# Designing an antibody Fv against translation initiation factor IF2/IF5

The target is translation initiation factor IF2/IF5 from Thermoprotei: MSVIDDYGYLLERAYSKLQVRREAKPIDLPDLDIDYAANKTIVKNLQQISQRINRNPRIIARYFLKGSALSGAINPSGALEIYGKVSKKSLQDLYRRFIQTYVRCPTCGSIDTDMAKKGKIWIIKCLACGAESTVEAI

The starting Fv, with VH and VL each numbered sequentially: VH: QVQLQQSGPELVKPGASVKMSCKASGYTLTNAGMGWVKQRTGQGLEWIGEIFSGQGKIYYNEKFKDKATLTADKSSNTAYMQLSSLTSEDSAVYFCARNLPGYGRAFAYWGQGTTVTVSS VL: DIELTQSPASLSASVGETVTITCRASGNIYGRLAWYQQKQGKSPQLLVYKASNLADGVPSRFSGSGSGTQYSLKINSLQPEDFGSYYCQHRDSSFTFTFGGGTKLEIK

Backbone model:
Amino acid sequence: MSVIDDYGYLLERAYSKLQVRREAKPIDLPDLDIDYAANKTIVKNLQQISQRINRNPRIIARYFLKGSALSGAINPSGALEIYGKVSKKSLQDLYRRFIQTYVRCPTCGSIDTDMAKKGKIWIIKCLACGAESTVEAI
Amino acid sequence: QVQLQQSGPELVKPGASVKMSCKASGYTLTNAGMGWVKQRTGQGLEWIGEIFSGQGKIYYNEKFKDKATLTADKSSNTAYMQLSSLTSEDSAVYFCARNLPGYGRAFAYWGQGTTVTVSS
Amino acid sequence: DIELTQSPASLSASVGETVTITCRASGNIYGRLAWYQQKQGKSPQLLVYKASNLADGVPSRFSGSGSGTQYSLKINSLQPEDFGSYYCQHRDSSFTFTFGGGTKLEIK
Repeated sequence: MSVIDDYGYLLERAYSKLQVRREAKPIDLPDLDIDYAANKTIVKNLQQISQRINRNPRIIARYFLKGSALSGAINPSGALEIYGKVSKKSLQDLYRRFIQTYVRCPTCGSIDTDMAKKGKIWIIKCLACGAESTVEAI
Repeated sequence: QVQLQQSGPELVKPGASVKMSCKASGYTLTNAGMGWVKQRTGQGLEWIGEIFSGQGKIYYNEKFKDKATLTADKSSNTAYMQLSSLTSEDSAVYFCARNLPGYGRAFAYWGQGTTVTVSS
Repeated sequence: DIELTQSPASLSASVGETVTITCRASGNIYGRLAWYQQKQGKSPQLLVYKASNLADGVPSRFSGSGSGTQYSLKINSLQPEDFGSYYCQHRDSSFTFTFGGGTKLEIK
């Protein structure tokens, strides 16, 4: 196999990634629905988000609690109660980072992905392009 | 402009095999999955399978795993489906269709179809 | 494993009428539903994805809705070009595509 064949393959792969990005639709995710009560912050639509991105709500909650350095729990209605005041902007930043790190396919940008736990390494499987990638456990 | 151009109609005998093509233009075949769908005259749509040629992965509907073989040639940007041991039940229009990121789990683009007629 | 049941199987309507086609899933599909239009002798074309998002170039008289196991496609003020067949579709984490049985929309 010649060096020219290897170079042509790499160039085509790079162009392919650029074309996919240009053709992709914007990510359509629900906004966080945030309430405040007493000294608590409540993410009311945790279940909606969990269903849209196909992720266990306990994993999403763990990320928000760890990122805010606060305790909390999922209440009987499925909402996340954070025991402390967290600004809407801080939660929105955490949400964006969670999607980028644990949901979005790094190859094609799709959020149509599944996740499997394998100890300290989690596997993200993309249903749009078929790629698999790994991330560190939360 | 994204287009999927399929090969022309096939008239074949029972017991034979047929191989049809789906040439992609306006994007690179390896960037997403390519699905294949069967439609008999006056009938609904049946999913046959999907090839992710960039990942070397192929998924089949169990009904078609012994009937259809999906392949791809990245140098010609073309996906292929071969149907084996043809019977009259295989007479149908066959479509290729493409996933695209952001469209969820839907086929965003479709080829024009290849008609296969199995006759004795 | 998910089965999709479309109703009605066929429907007659006049130009200018509003029609609704339904798709029922055998289990919760979380809005992971698409709708296609297929005119006779043509390829299917994507109308709606993610239950309610219109595909590019689809007229605003089409709308999708639903959640859980119940989904609908509504066509307001039917035009002559809207007659044909309509299919719902789901795809789950196993990569399996499932189509509904279809609804044929005919001119009255």

All structures and binding effects described here are computed, and none has been tested by experiment.

## Trial 1

The starting Fv, our first template, receives arginine in place of VH Gln55 (CDR-H2) and glycine in place of VH Pro101 (CDR-H3). It scores far lower. The glutamine lay against target Gly130 and Ala131, while the proline met Ala24, Cys108 and Ser110 and shared a backbone hydrogen bond with Lys25. Glycine may loosen the loop, but no reliable pose emerges to check this.

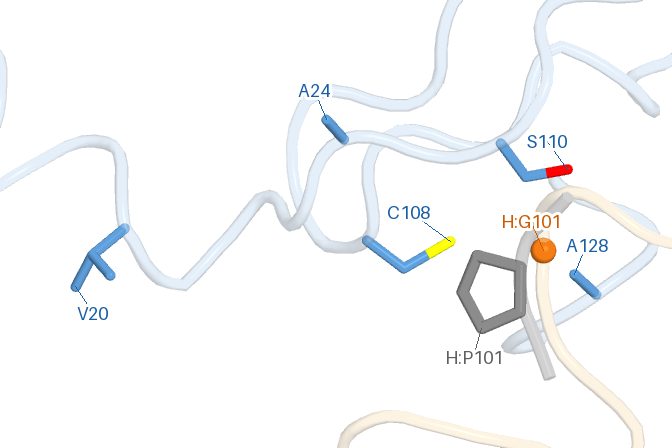
Glycine (new, orange) in place of VH Pro101 (old, gray), with target Ala24, Cys108 and Ser110 (blue). The close-ups each come from a single predicted structure, whose polar contacts are dashed; some don't hold up in repeat predictions, and the text doesn't count them.

## Trial 2

With methionine in place of VH Tyr27, serine in place of VH Thr28 and arginine in place of VH Asn31, all in CDR-H1, the design scores about level with the template, which stays. The pose shifts, trading contacts with target Ser16 and Val20 for methionine packing and an arginine salt bridge at Glu23, apparently an even exchange.

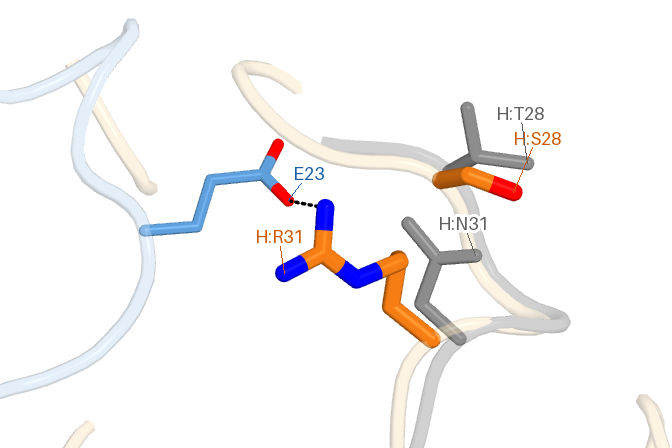
Arginine in place of VH Asn31 and serine in place of VH Thr28 near target Glu23, with the old binder overlaid on the new pose.

## Trial 3

Leucine in place of VH Phe52 (CDR-H2), with asparagine in place of VL Asp92 (CDR-L3), is predicted to bind far worse. The ring covered target loop residues Ala128 to Gly130, whereas the aspartate only grazed Leu127. Losing the ring seems the likelier cause, though the variant cannot be placed reliably.

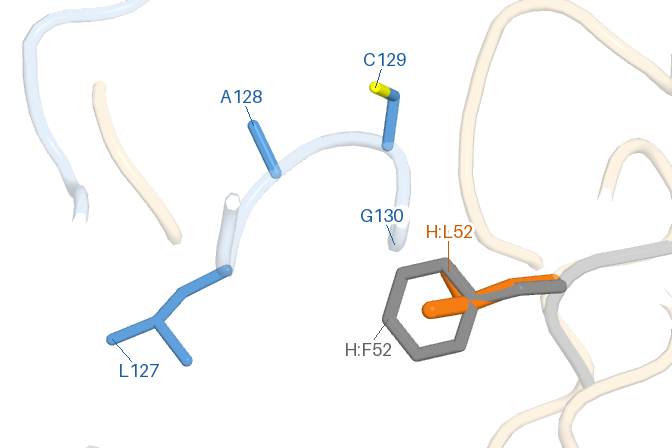
Leucine in place of VH Phe52, overlaid on the earlier pose beside target Leu127 to Gly130.

## Trial 4

Valine in place of VH Phe52, glutamate in place of VH Gly104 (CDR-H3) and leucine in place of VL Asn28 (CDR-L1) together score below the template. The new pose is uncertain. Valine offers less surface than the ring, and glutamate may repel target Asp112, to which the glycine's backbone hydrogen-bonded. The asparagine had no lasting contact.

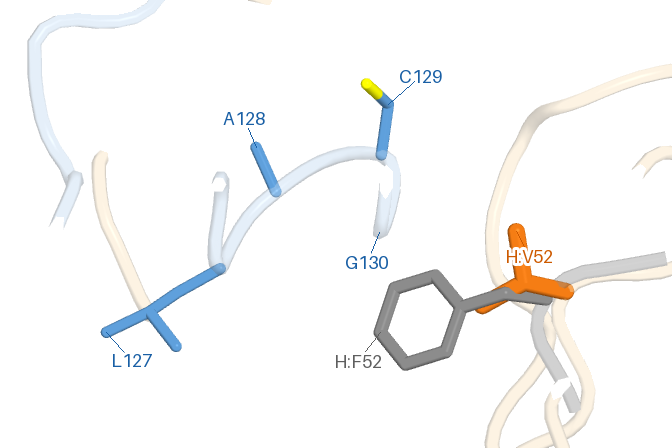
Valine in place of VH Phe52, overlaid on the earlier pose beside target Leu127 to Gly130.

## Trial 5

This trial puts glycine in place of VH Phe52 and aspartate in place of both VH Tyr103 and VH Gly104. Predicted binding is far worse, with no dependable pose. The phenylalanine ring disappears, as does the tyrosine lying against target Lys25, and two negative charges arrive near target Asp112. Any of these could contribute.

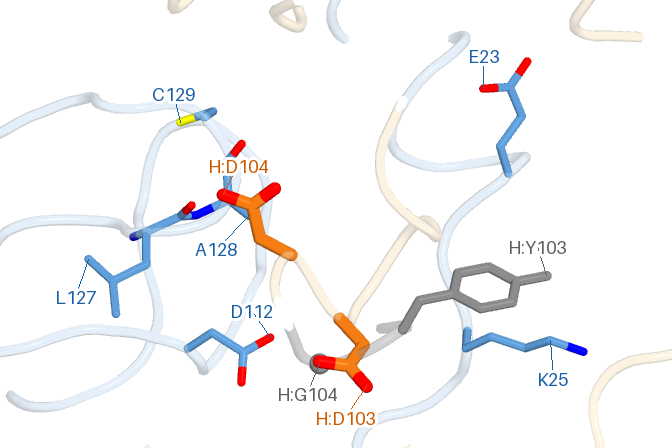
Aspartates in place of VH Tyr103 and Gly104, overlaid on the earlier pose near target Lys25 and Asp112.

## Trial 6

Phenylalanine in place of VH Ala32 (CDR-H1) and valine in place of VH Gly102 (CDR-H3) leave predicted binding essentially unchanged and are not kept. Where contacts were faint, phenylalanine now reaches target Val20 and valine reaches Ala24. However, VH Pro101 and Tyr103 let go of target Lys25, perhaps cancelling the gain.

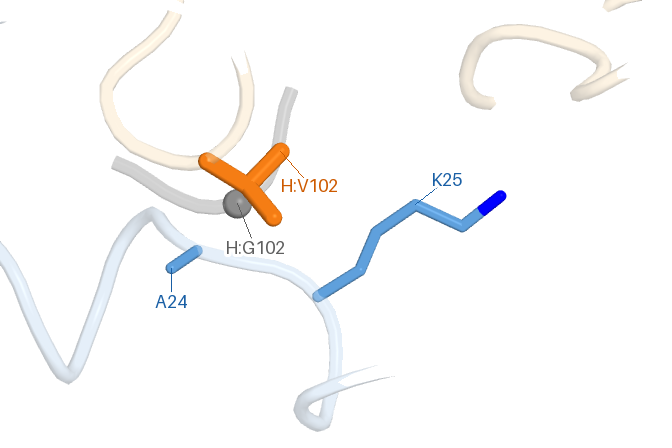
Valine in place of VH Gly102, with target Ala24 and Lys25.

## Trial 7

With tyrosine in place of both VH Thr28 and VH Arg98 (CDR-H3), the design scores below the template. VH Tyr28 rests on target Arg13 and Ser16, its backbone taking over the hydrogen bond to Ser16. VH Tyr98 gives up a marginal contact with target Glu23. Contacts mostly increase, so they do not explain the decline.

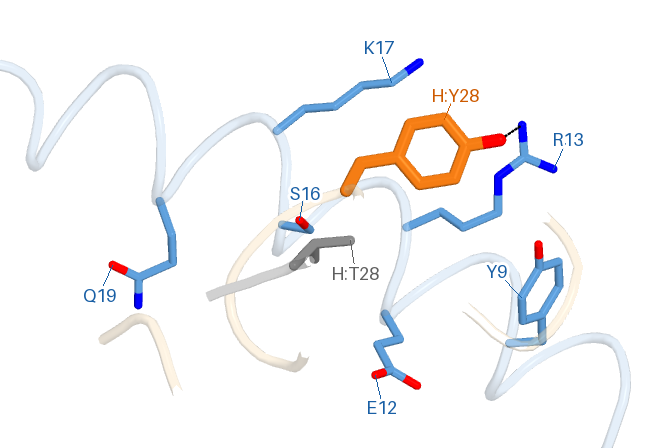
Tyrosine in place of VH Thr28, with target Arg13 and Ser16.

## Trial 8

Tyrosine in place of VH Ala32 and alanine in place of VH Gly33, both in CDR-H1, score above the template and are carried forward. The tyrosine lies against target Val20 and hydrogen-bonds to Glu23, suiting a helical patch that is part nonpolar, part acidic. VH position 33 loses its backbone hydrogen bond to target Ala128, while VH Asn99 gains one. The hydroxyl, absent from trial 6's phenylalanine, may matter, but neither change is isolated.

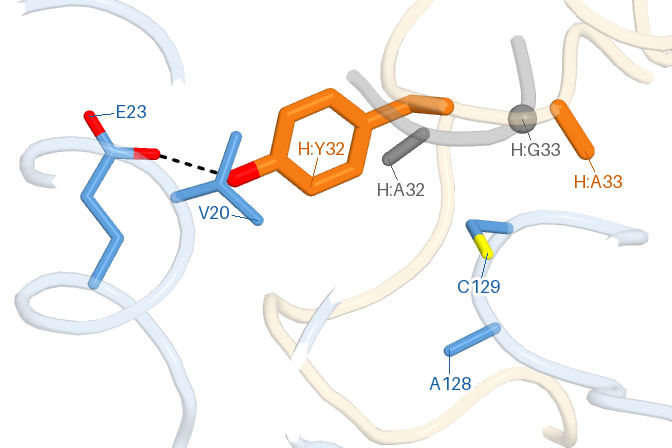
Tyrosine in place of VH Ala32 and alanine in place of VH Gly33, with target Val20, Glu23 and Ala128.

## Trial 9

Next come isoleucine in place of both VH Met34 (CDR-H1) and VH Leu100 (CDR-H3), and alanine in place of VH Pro101. The result is predicted to bind better and becomes the template. Neither isoleucine holds a target contact, and alanine sits against target Glu23 and Ala24 as proline did. VL Arg91 gains packing against target Leu127, but otherwise the contacts explain little.

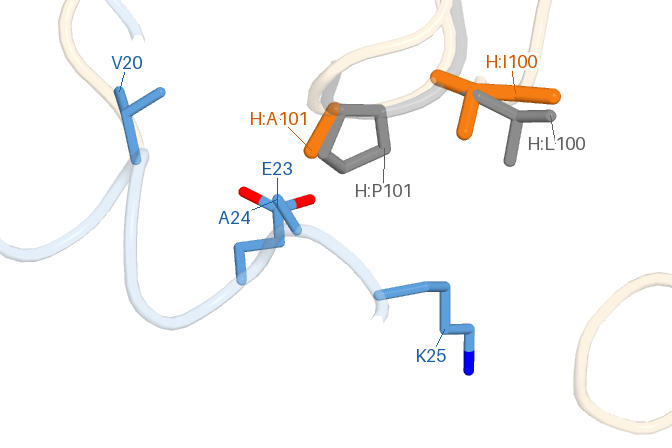
Alanine in place of VH Pro101 and isoleucine in place of VH Leu100, with target Glu23 to Lys25.

## Trial 10

Phenylalanine in place of VH Thr28, valine in place of VH Asn31 and isoleucine in place of VL Arg91 (CDR-L3) score far below the template, leaving the pose unresolved. Both VH residues hydrogen-bonded to target Ser16, and the arginine to the backbone of target Leu127. Nonpolar side chains cannot make such bonds, a plausible reason for the drop.

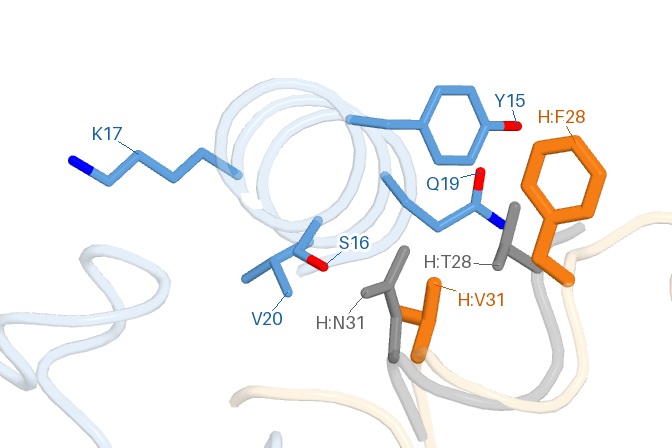
Valine in place of VH Asn31 and phenylalanine in place of VH Thr28, with target Ser16 and Val20.

## Trial 11

With valine in place of VH Tyr32 and phenylalanine in place of VH Tyr109 (CDR-H3), the design is predicted to bind far worse. Valine merely brushes target Ala128, abandoning Val20 and Glu23, and VH position 109 loses its faint touch on Glu23. The pose shifts, and VH Asn31 releases target Ser16 and Val20. This suggests that VH Tyr32 helps anchor CDR-H1.

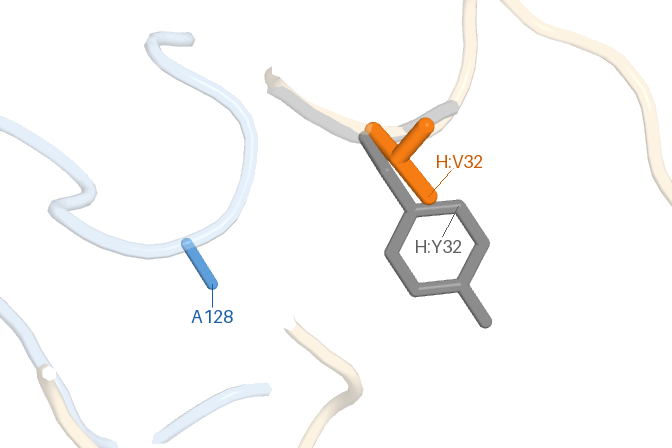
Valine in place of VH Tyr32 near target Ala128, with the old binder overlaid on the new pose.

## Trial 12

A single CDR-H3 change, valine in place of VH Arg105, scores far below the template. Arginine lay along target Leu127 and formed a salt bridge with Asp112, whereas valine manages only a backbone hydrogen bond to Asp112. VL contacts with target Gln51, Asn54 and Leu127 also thin out. The loss belongs to this one position, probably because valine lacks both charge and reach.

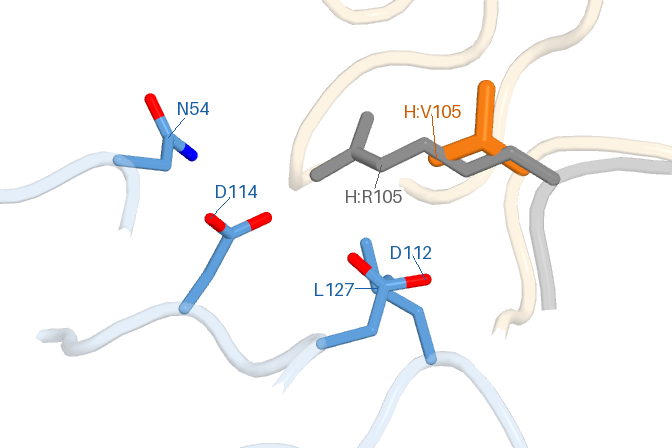
Valine in place of VH Arg105, with target Asn54, Asp112 and Leu127.

## Trial 13

CDR-L3 receives tryptophan in place of VL Arg91, glycine in place of VL Asp92 and threonine in place of VL Phe95. Predicted binding is far worse, and no trustworthy pose results. The arginine and phenylalanine both pressed against target Leu127, with the arginine also bonding to its backbone, so that grip is probably disrupted.

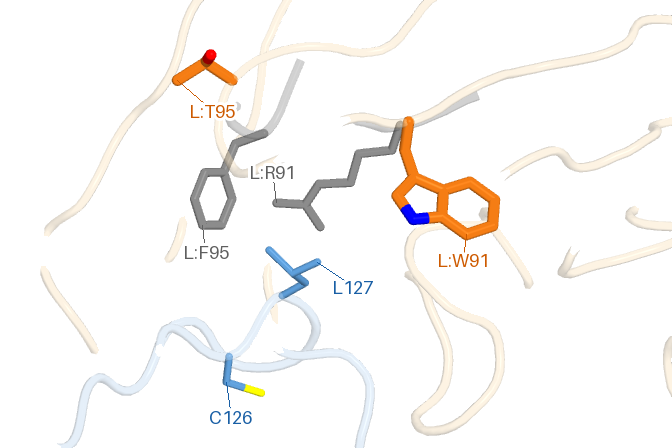
Threonine in place of VL Phe95 and tryptophan in place of VL Arg91, with target Cys126 and Leu127.

## Trial 14

Methionine in place of VH Gly102, on its own, scores above the template and is kept. The backbone hydrogen bond to target Ser110 survives, and the new side chain settles against Arg21, Ala24, Gly109 and Ser110. Long and flexible, methionine seems able to bridge the target's helix and a neighboring loop. The shorter valine of trial 6, in a different background, reached only Ala24.

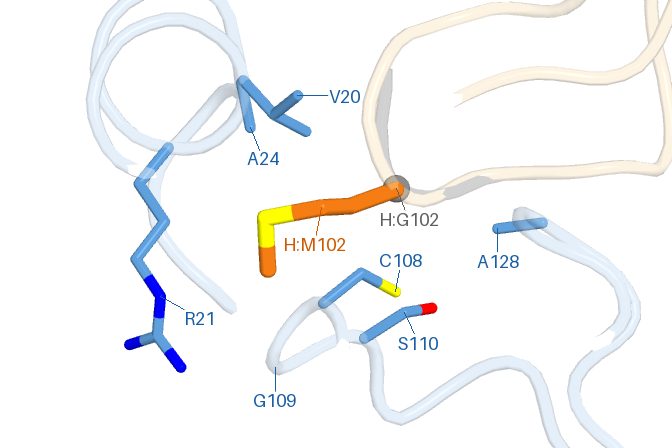
Methionine in place of VH Gly102, with target Arg21, Ala24, Gly109 and Ser110.

## Trial 15

Serine in place of VH Asn31, lysine in place of VH Arg105 and proline in place of VL Asp56 (CDR-L2) score far below the template, without a reliable pose. Serine may fall short of target Ser16 and Val20, lysine may fit Asp112 less well, and proline cannot keep the salt bridge to Lys25. These effects cannot be separated.

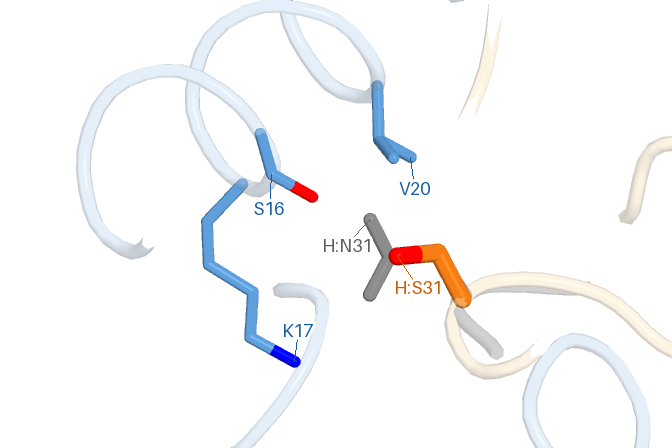
Serine in place of VH Asn31, overlaid on the earlier pose near target Ser16 and Val20.

## Trial 16

Tryptophan in place of VH Tyr27, with glycine in place of VH Phe52, is predicted to bind far worse. The variant's placement is uncertain. The tyrosine had no stable contact, while the phenylalanine covered target Leu127, Cys129 and Gly130, so suspicion again falls on losing the latter.

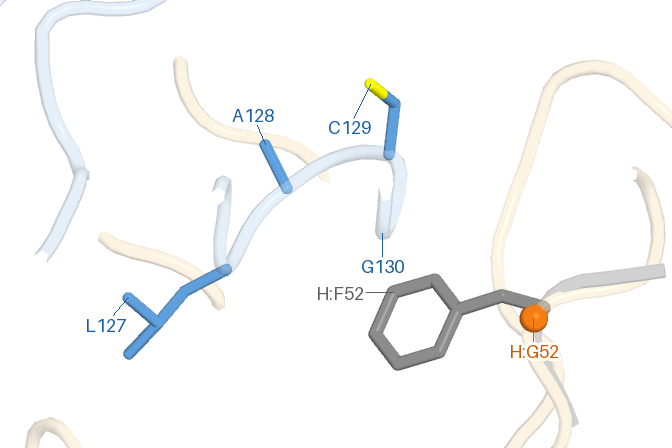
Glycine in place of VH Phe52, overlaid on the earlier pose beside target Leu127 to Gly130.

## Trial 17

With asparagine in place of VH Tyr27 and leucine in place of framework residue VL Tyr49, the design scores far below the template. Between them, the tyrosines only grazed target Lys25, and neither replacement holds a contact. Yet the pose shifts and VH Asn31 loses target Ser16 and Val20. One or both rings may support the binding loops indirectly.

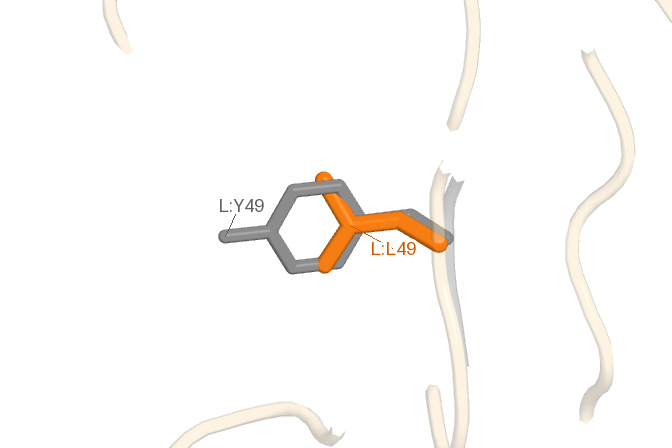
Leucine in place of VL Tyr49, with the old binder overlaid on the new pose and no target residue close enough to draw.

## What this target wants

The best design combines the changes of trials 8, 9 and 14: VH: QVQLQQSGPELVKPGASVKMSCKASGYTLTNYAIGWVKQRTGQGLEWIGEIFSGQGKIYYNEKFKDKATLTADKSSNTAYMQLSSLTSEDSAVYFCARNIAMYGRAFAYWGQGTTVTVSS VL: DIELTQSPASLSASVGETVTITCRASGNIYGRLAWYQQKQGKSPQLLVYKASNLADGVPSRFSGSGSGTQYSLKINSLQPEDFGSYYCQHRDSSFTFTFGGGTKLEIK

It is predicted to bind far better than the starting Fv, and its interface is modeled with confidence.

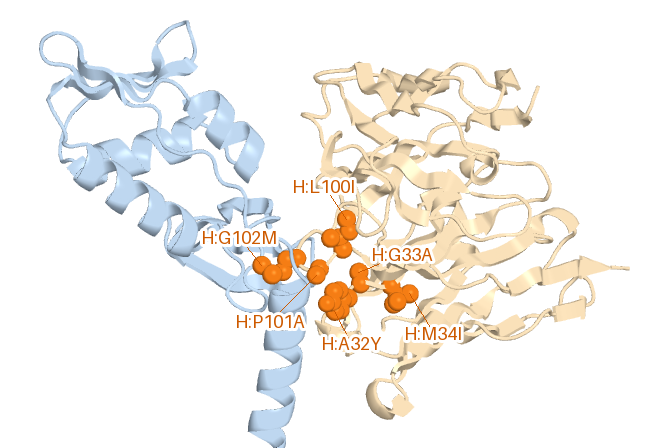
The final complex, with the target pale blue, the binder pale orange and side chains that differ from the start as orange spheres.

Along the target's helix, the predictions favor side chains that both pack and hydrogen-bond: VH Asn31 at Ser16 and Val20, and VH Tyr32 at Val20 and Glu23. In CDR-H3, single changes support a long, flexible nonpolar residue at VH position 102 and arginine at VH position 105, facing target Asp112. Around the target's Leu127 to Gly130 stretch, the models favor aromatic rings at VH Phe52 and VL Phe95 and a hydrogen-bond donor at VL Arg91, though this evidence comes from combined changes.

The predictions argue against shrinking VH Tyr32, Phe52 or Arg105, and, less directly, against adding acids near target Asp112 or making the partners of target Ser16 nonpolar. Even residues with little target contact, such as VH Tyr27 and VL Tyr49, call for caution.